Target, UPF0346 protein PEPE_1063: MKKSFFEYLMTQRNPQPNNEVEEFANQAFFDQVFPKQSRDFDEISKYLELNAGYLQSMSIFDSAWQRYLESEQF

Starting design, a minibinder of 91 residues: MSEEEREERELIEAYDRGRKLARIVKELMEELGASEGEKERVKERLAELFVSMGVPEEIAEYLVVDDREENPGLFSEYLERRRERARRARQ

A model of the two together, with the target as the first chain:
């Protein structure tokens, strides 16, 4: 079963984060309005640009998305 | 904070602002019914604006493409290449 981006991101949570993607995952866990079913890059990117004050930079989302694509391919 | 760290932060901030501006421009063109040719001309002008403001040309061109999702790590890889060059210059 293909995962949504949010489902993938939740696998990246770490109580002691080692990188910015893990920090993003930890904070997104508490984001009740995250589009959790979406697999659409543009929809999620727009959401984060407008609503995710916890995200220090969109480059972090870009890195997380790259990891998501890699997880879906292999 | 080192000069390299300050320059990197400024680039990251410019990238974030550029993403928002490029989205606004794209959505406005779609709302106004711009032709594909009009969209391409606007993208070229927007990339030129980013370069004039100090954004590297590769990143400026990347900011205006519609299919960034196919290569979402391009900016992060650019930052890592920049960091690696800085480390080697210290040797």
């Amino acid at each position: 079963m293909k995962k949504s981006f949010f489902e993938y991101l939740m696998t990246q949570r770490n109580p002691q984060p080692n990188n910015e993607v893990e920090e993003f995952a930890n904070q997104a866990f508490f984001d009740q309005v995250f589009p959790k079913q979406s697999r659409d890059f543009d929809e999620i990117s727009k959401y984060l640009e407008l609503n995710a004050g916890y995200l220090q930079s969109m480059s972090i989302f870009d890195s997380a998305w790259q990891r998501y694509l890699e997880s879906e391919q292999f | 904070m080192s000069e390299e760290e300050r320059e990197e932060r400024e680039l990251i901030e410019a990238y974030d602002r550029g993403r928002k501006l490029a989205r606004i421009v794209k959505e406005l063109m779609e709302e106004l019914g711009a032709s594909e040719g009009e969209k391409e001309r606007v993208k070229e002008r927007l990339a030129e604006l980013f370069v004039s403001m100090g954004v590297p040309e590769e990143i400026a061109e990347y900011l205006v493409v519609d299919d960034r999702e196919e290569n979402p790590g391009l900016f992060s890889e650019y930052l890592e290449r920049r960091r690696e060059r800085a480390r080697r210059a210290r040797q």

The site on the target is mostly helical. It includes acidic Asp42, Glu49 and Asp62, basic Lys46, several serines and glutamines, and the hydrophobic side chains of Phe41, Met58, Trp65 and Leu69. The binder faces it with helix 1, helix 4 and a loop.

All structures and binding outcomes here come from computation, with nothing measured in the laboratory. Each variant is made from the current lead, the best design so far, and compared with it.

## Variant 1: R19Q

Problem: Would you expect R19Q to destabilise the binder–target complex?

Solution: Yes, the complex is predicted to be less stable. In binder helix 1, Arg19 forms salt bridges with target Glu49 and Asp62, hydrogen-bonds to Ser45 and rests against Met58. The shorter, neutral glutamine engages only Glu49. Binder Arg68 picks up target Phe41, Ser45 and Asp62, but apparently cannot make up the loss.

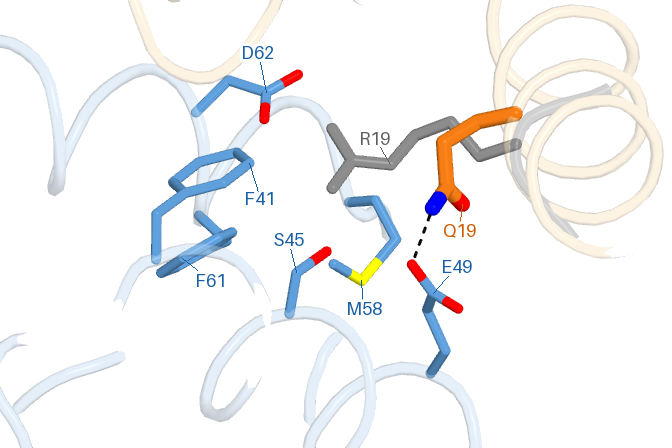
R19Q, with the old side chain gray, the new one orange, and target residues including Ser45, Glu49 and Asp62 blue. Each close-up shows one of several predicted models, with close polar atoms joined by dashes; only those that persist from model to model count as bonds in the text.

## Variant 2: R19H

Problem: Is the R19H variant predicted to be worse at binding than the current lead?

Solution: Yes, it is predicted to be worse. Histidine hydrogen-bonds to target Glu49 and still touches Met58, but arginine's salt bridges disappear, and binder Arg68 again takes over Ser45 and Asp62. A mostly neutral ring is probably a poor match for this acidic patch.

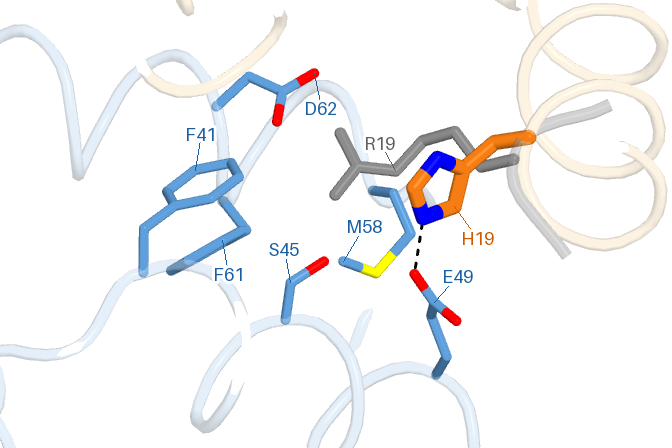
R19H beside target Ser45, Glu49, Met58 and Asp62.

## Variant 3: R23A

Problem: Is R23A an upgrade over the current lead for predicted binding?

Solution: No, it is a large predicted downgrade. One helical turn beyond Arg19, binder Arg23 forms salt bridges with target Asp42 and Glu49, hydrogen-bonds to Ser45 and lies against Lys46. Alanine has neither the charge nor the reach for this, which may be why the variant cannot be placed reliably on the target.

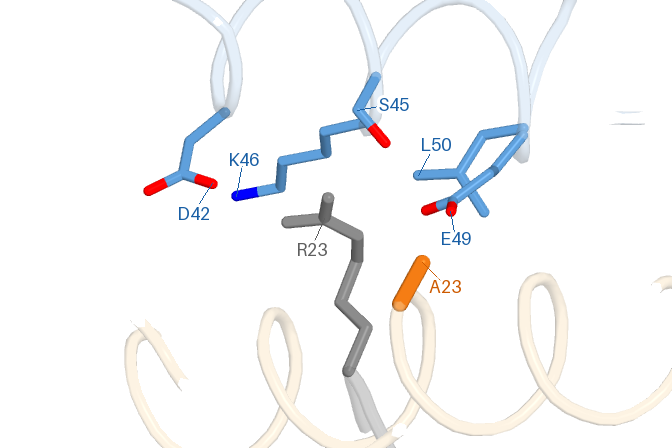
R23A beside target Asp42, Ser45, Lys46 and Glu49.

## Variant 4: A34L

Problem: Would the A34L variant be expected to bind less well than the current lead?

Solution: No, comparable binding is predicted. Position 34 lies in a binder loop, where neither alanine nor leucine makes lasting contact with the target. The added hydrophobic bulk seems to have no partner, and the substitution is not kept.

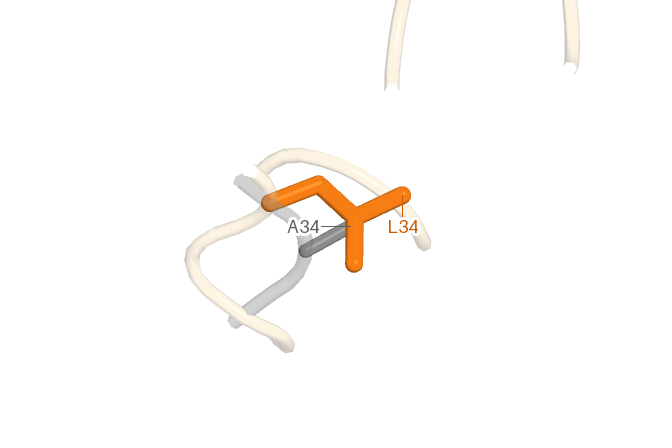
A34L, with no target residue near enough to draw.

## Variant 5: R19K+K26R

Problem: Would swapping the current lead for R19K+K26R improve our hit against the target?

Solution: No, the prediction is a major setback. In binder helix 1, the variant shortens the well-connected Arg19 and replaces Lys26, which only grazes target Asp42. No dependable bound structure emerges. Both positions stay positive, so charge alone appears insufficient, though the effects of the two substitutions cannot be separated.

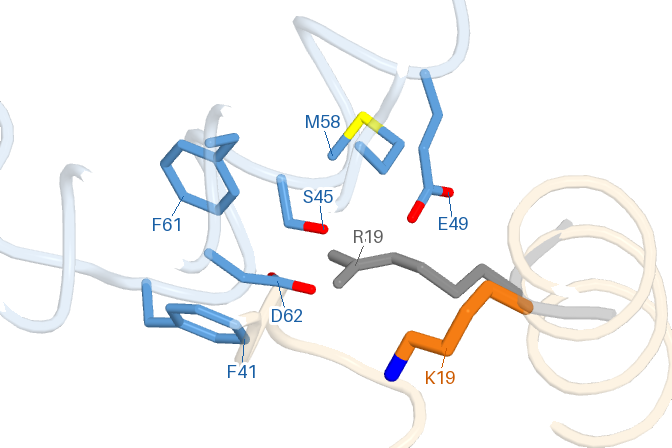
R19K, with the variant laid onto the earlier design's pose, near target Ser45, Glu49 and Asp62.

## Variant 6: F75I

Problem: Would you expect F75I to destabilise the complex?

Solution: No, predicted stability stays about the same. In binder helix 4, Phe75 rests against target Ser59. Isoleucine keeps that contact and also touches Asp62, suggesting that an aromatic ring is not required here. The current lead retains Phe75.

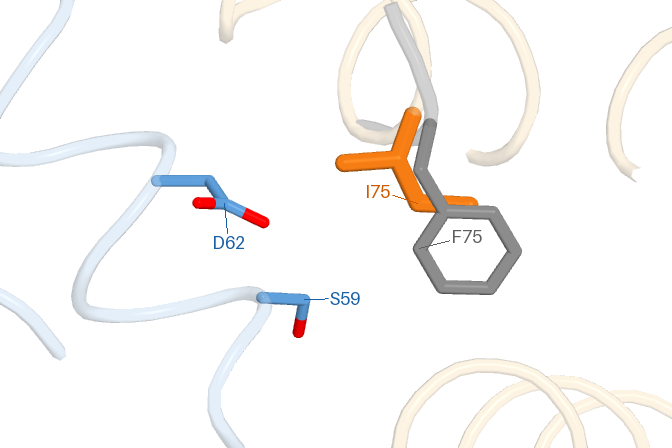
F75I beside target Ser59 and Asp62.

## Variant 7: S2R

Problem: Is the S2R variant expected to be worse at binding than the current lead?

Solution: No, they are predicted to be comparable. Neither serine nor arginine engages the target steadily from this loop at the binder's amino terminus, so the new charge probably has nothing to pair with. The starting design remains the current lead.

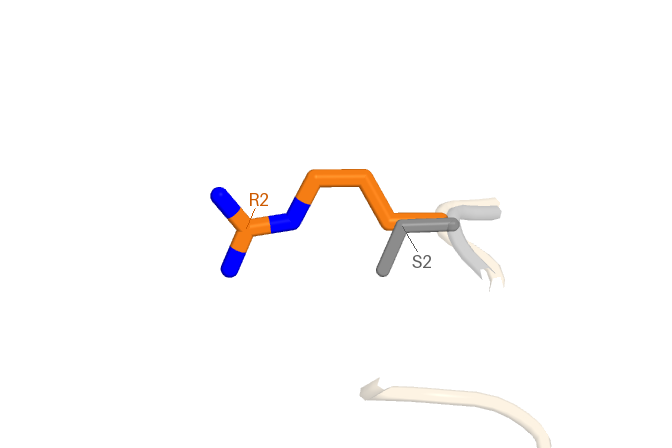
S2R, with no target residue close enough to show.

## Variant 8: E69K

Problem: Is E69K an upgrade over the current lead for computed binding?

Solution: Yes, it is a predicted upgrade and becomes the current lead. Binder loop residue Glu69 touches target Phe41 but holds a negative charge near Asp40. Lysine keeps the Phe41 contact and forms a salt bridge with Asp42, so replacing repulsion with attraction plausibly explains the gain. There is a trade: binder Arg23 loses its bonds to target Asp42 and Ser45, and its charge now sits near the positive Lys46.

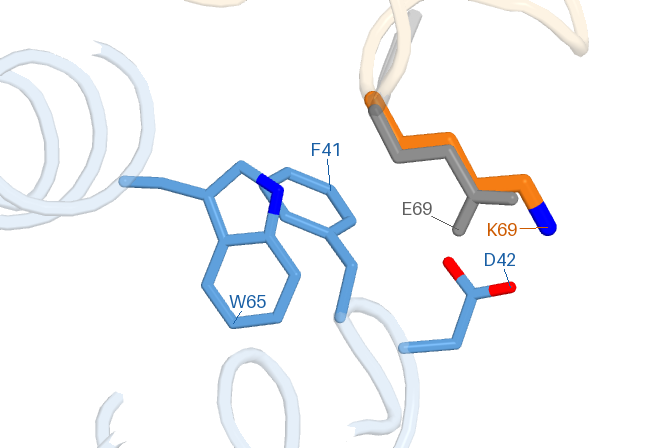
E69K beside target Phe41, Asp42 and Trp65.

## Variant 9: R19Y

Problem: Would the R19Y variant be expected to bind less well than the current lead?

Solution: Yes, weaker binding is predicted. Tyrosine hydrogen-bonds to target Glu49 and lies against Met58, but gives up arginine's salt bridges and its bond to Ser45. As with glutamine and histidine, a neutral hydrogen bond seems unable to replace a charged group spanning Glu49 and Asp62.

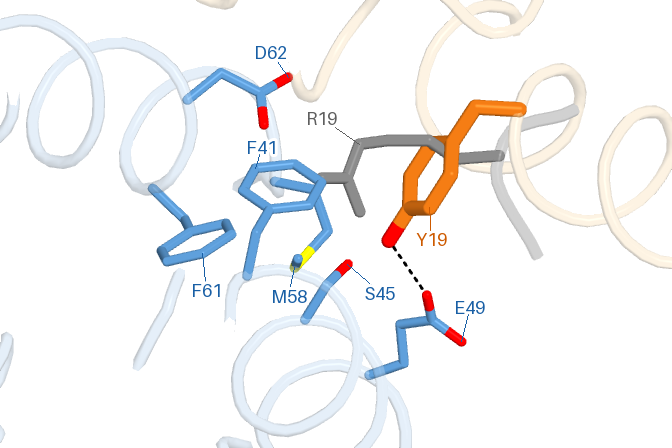
R19Y among target Ser45, Glu49, Met58 and Asp62.

## Variant 10: R23K+K69M

Problem: Would moving to R23K+K69M improve our hit?

Solution: No, a large setback is predicted. In the current lead, binder Arg23 pairs with target Glu49, and binder Lys69 with target Asp42. The variant shortens the first side chain and removes the charge from the second. Either could matter, and its modelled placement is too uncertain to show which contacts survive.

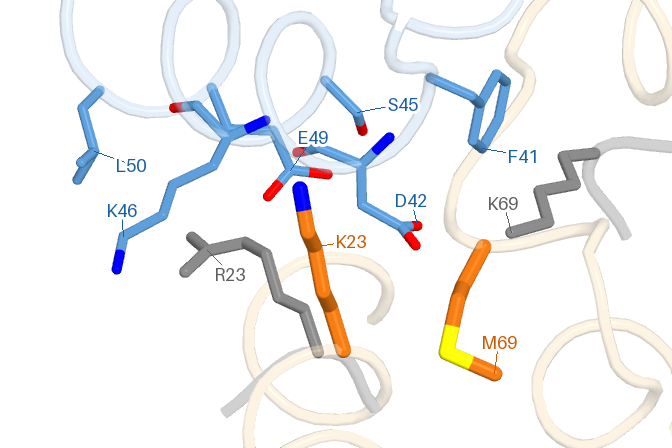
R23K+K69M laid onto the earlier design's pose, near target Phe41, Asp42, Lys46 and Glu49.

## Variant 11: R19Q+R23K

Problem: Would you expect R19Q+R23K to destabilise the complex?

Solution: Yes, it is predicted to be greatly destabilised. The binder arginines that pair with target Glu49 are replaced together, and no convincing bound arrangement is found. R19Q alone does less harm in the starting design, hinting that lysine is a poor stand-in for Arg23, although the backgrounds differ and R23K is not tested alone.

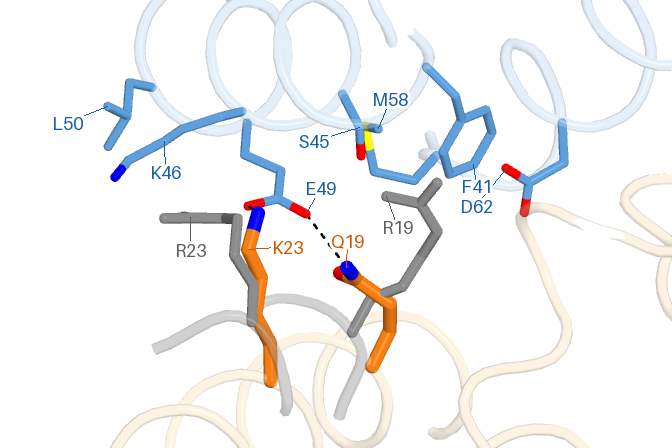
R19Q+R23K beside target Ser45, Lys46, Glu49 and Asp62.

## Variant 12: P72A

Problem: Is the P72A variant expected to be worse at binding than the current lead?

Solution: No, it is predicted to be better, and it is carried forward. In binder helix 4, Pro72 touches target Asp62, Trp65, Gln66 and Leu69. Alanine stays against Asp62 and Trp65, loses Leu69 and makes a backbone hydrogen bond with Gln66. Binder Lys69 also gains a backbone hydrogen bond with target Trp65. Removing proline's rigid ring may let this stretch of backbone settle more favorably.

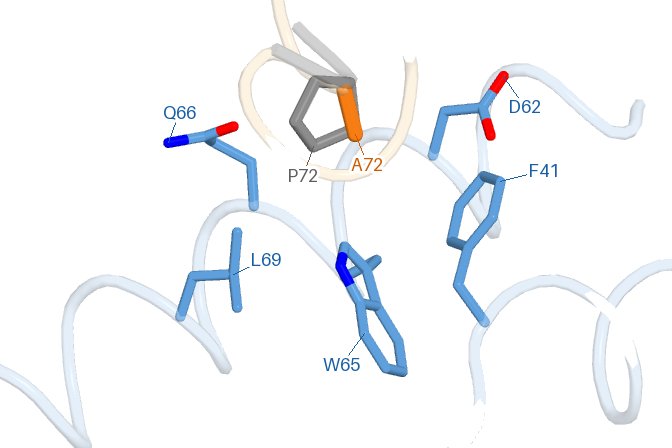
P72A beside target Asp62, Trp65, Gln66 and Leu69.

## Variant 13: F50L+K69G

Problem: Is F50L+K69G an upgrade over the current lead for predicted binding?

Solution: Yes, it is a computed upgrade, and both substitutions enter the current lead. Position 50, in binder helix 2, has no persistent target contact before or after. Binder Gly69 keeps the backbone hydrogen bond with target Trp65 but gives up lysine's contact with Phe41, while binder Ala72 loses its bond to target Gln66. These contacts do not explain the gain, and neither substitution can be credited alone.

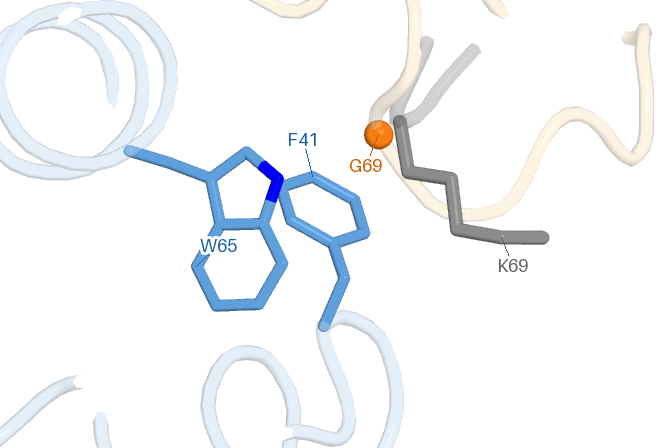
K69G beside target Phe41 and Trp65.

## Variant 14: D16N

Problem: Would the D16N variant be expected to bind less well than the current lead?

Solution: Yes, much weaker binding is predicted. In binder helix 1, Asp16 nestles against target Ser57 and hydrogen-bonds to it and to the Met58 backbone. Asparagine keeps these bonds and loses only the packing, which hardly accounts for so large a drop. One possibility is that a charged carboxylate accepts the hydrogen bonds more strongly than a neutral amide.

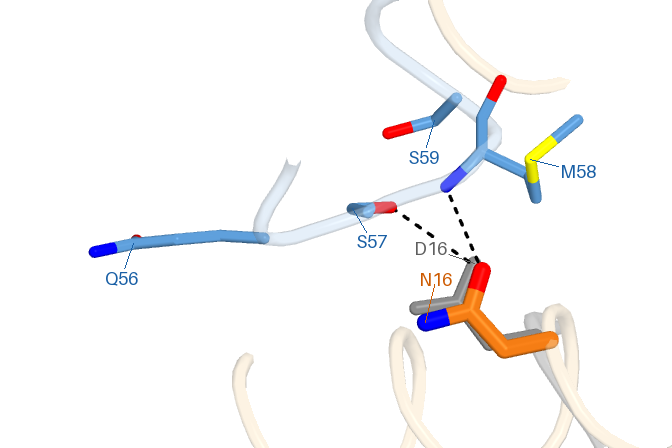
D16N beside target Gln56, Ser57, Met58 and Ser59.

## Variant 15: D16W

Problem: Would swapping the current lead for D16W improve our hit?

Solution: No, it is a severe predicted setback. Tryptophan cannot accept hydrogen bonds from target Ser57 and the Met58 backbone as aspartate does, and its bulk may crowd that spot. This remains an inference, since the variant yields no trustworthy complex.

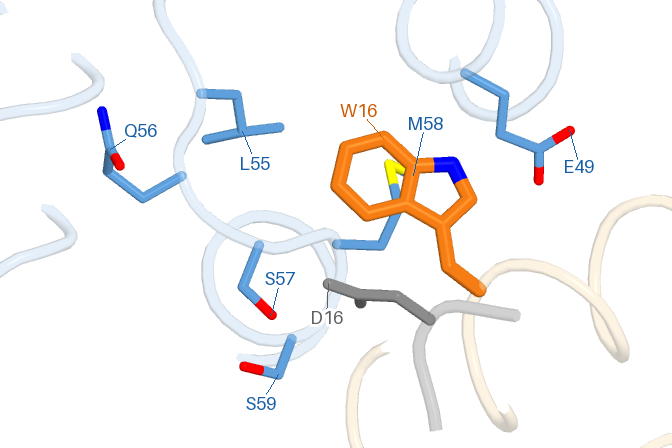
D16W near target Leu55, Gln56, Ser57 and Met58.

## Variant 16: E27Q

Problem: Would you expect E27Q to destabilise the complex?

Solution: No, computed stability is about the same. In binder helix 1, Glu27 forms a salt bridge with target Lys46, which glutamine merely brushes. The like-charge approach between binder Arg23 and target Lys46 also disappears, perhaps offsetting the loss, or the bridge may simply contribute little. Glu27 stays.

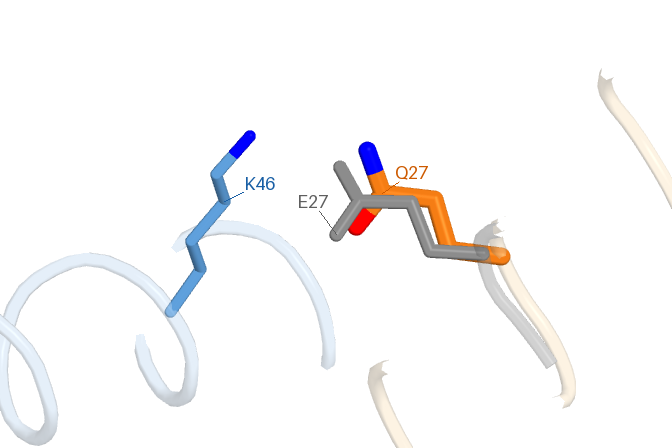
E27Q beside target Lys46.

## Variant 17: G69I

Problem: Is the G69I variant expected to be worse at binding than the current lead?

Solution: Yes, it is predicted to be worse. Isoleucine restores this loop position's contact with target Phe41 but loses the backbone hydrogen bond with Trp65. A new salt bridge from binder Lys26 to target Asp42 and a backbone bond from binder Ala72 to target Gln66 do not rescue it. The branched side chain may restrict a loop shape that glycine allows.

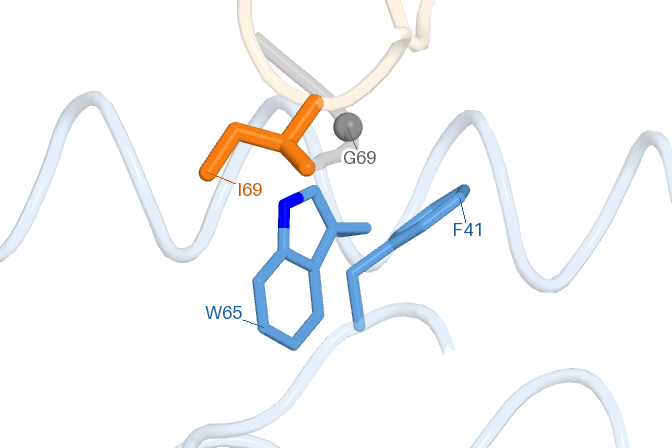
G69I beside target Phe41 and Trp65.

## Variant 18: K20R

Problem: Is K20R an upgrade over the current lead for computed binding?

Solution: No, the prediction is a sideways move. In binder helix 1, Lys20 leans on target Glu49, which arginine scarcely touches. Binder Arg68 gains a salt bridge with target Asp42, with no evident net benefit, and Lys20 stays.

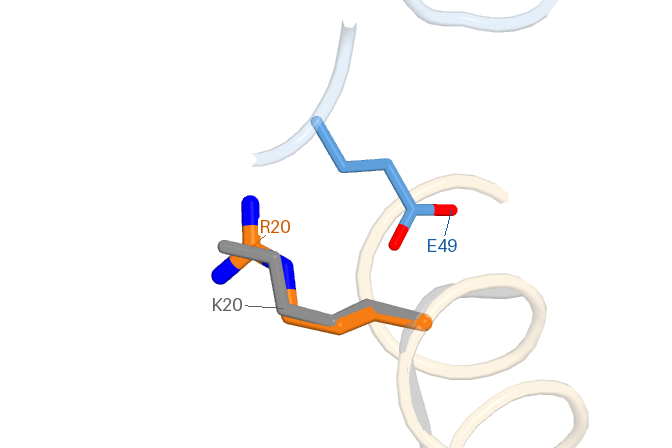
K20R beside target Glu49.

## Variant 19: R68M

Problem: Would the R68M variant be expected to bind less well than the current lead?

Solution: No, similar binding is predicted. Binder loop residue Arg68 only skims target Phe41, Asp42 and Trp65. Methionine settles against Phe41 while binder Ala72 loses contact with that same ring, so the changes may cancel. The substitution is not kept.

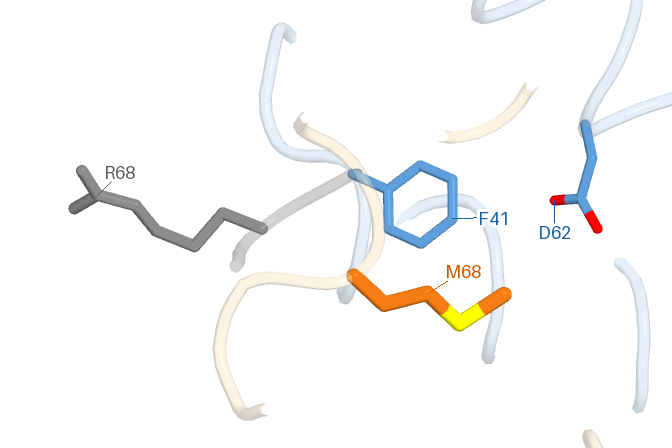
R68M, with the old binder laid onto the new pose, near target Phe41 and Asp62.

## What this target wants from a binder

The best design overall is variant 13. It carries F50L+E69G+P72A relative to the starting design and is predicted to bind far better, with a confidently modelled interface.

Final sequence: MSEEEREERELIEAYDRGRKLARIVKELMEELGASEGEKERVKERLAELLVSMGVPEEIAEYLVVDDRGENAGLFSEYLERRRERARRARQ

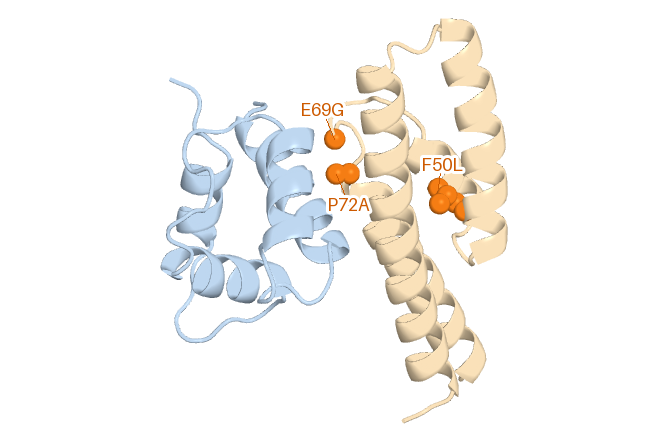
The whole final complex, with the target pale blue, the binder pale orange and the side chains that differ from the start as orange spheres.

The predictions favor a charged face on binder helix 1. Asp16 supplies a small carboxylate for target Ser57 and the Met58 backbone, Arg19 spans target Glu49 and Asp62, and Arg23 also pairs with Glu49. Every variant that alters one of these positions fares worse, including the conservative D16N.

In the loop and helix 4, the predictions favor alanine over proline at binder position 72, against target Phe41, Asp62 and Trp65. At binder position 69 they prefer lysine to glutamate and glycine to isoleucine, while glycine's advantage over lysine is seen only together with F50L. Binder Tyr15, Gly73 and Ser76 add hydrogen bonds to target Asp62, Gln66 and Ser63 respectively, but their importance is untested. Binder positions 2, 20, 27, 34, 68 and 75 each tolerate the substitution tried without gaining from it.

For predicted binding, the things to avoid are a neutral or bulky residue at binder position 16, the loss of arginine at 19 or 23, and an acidic or stiff, branched side chain at 69.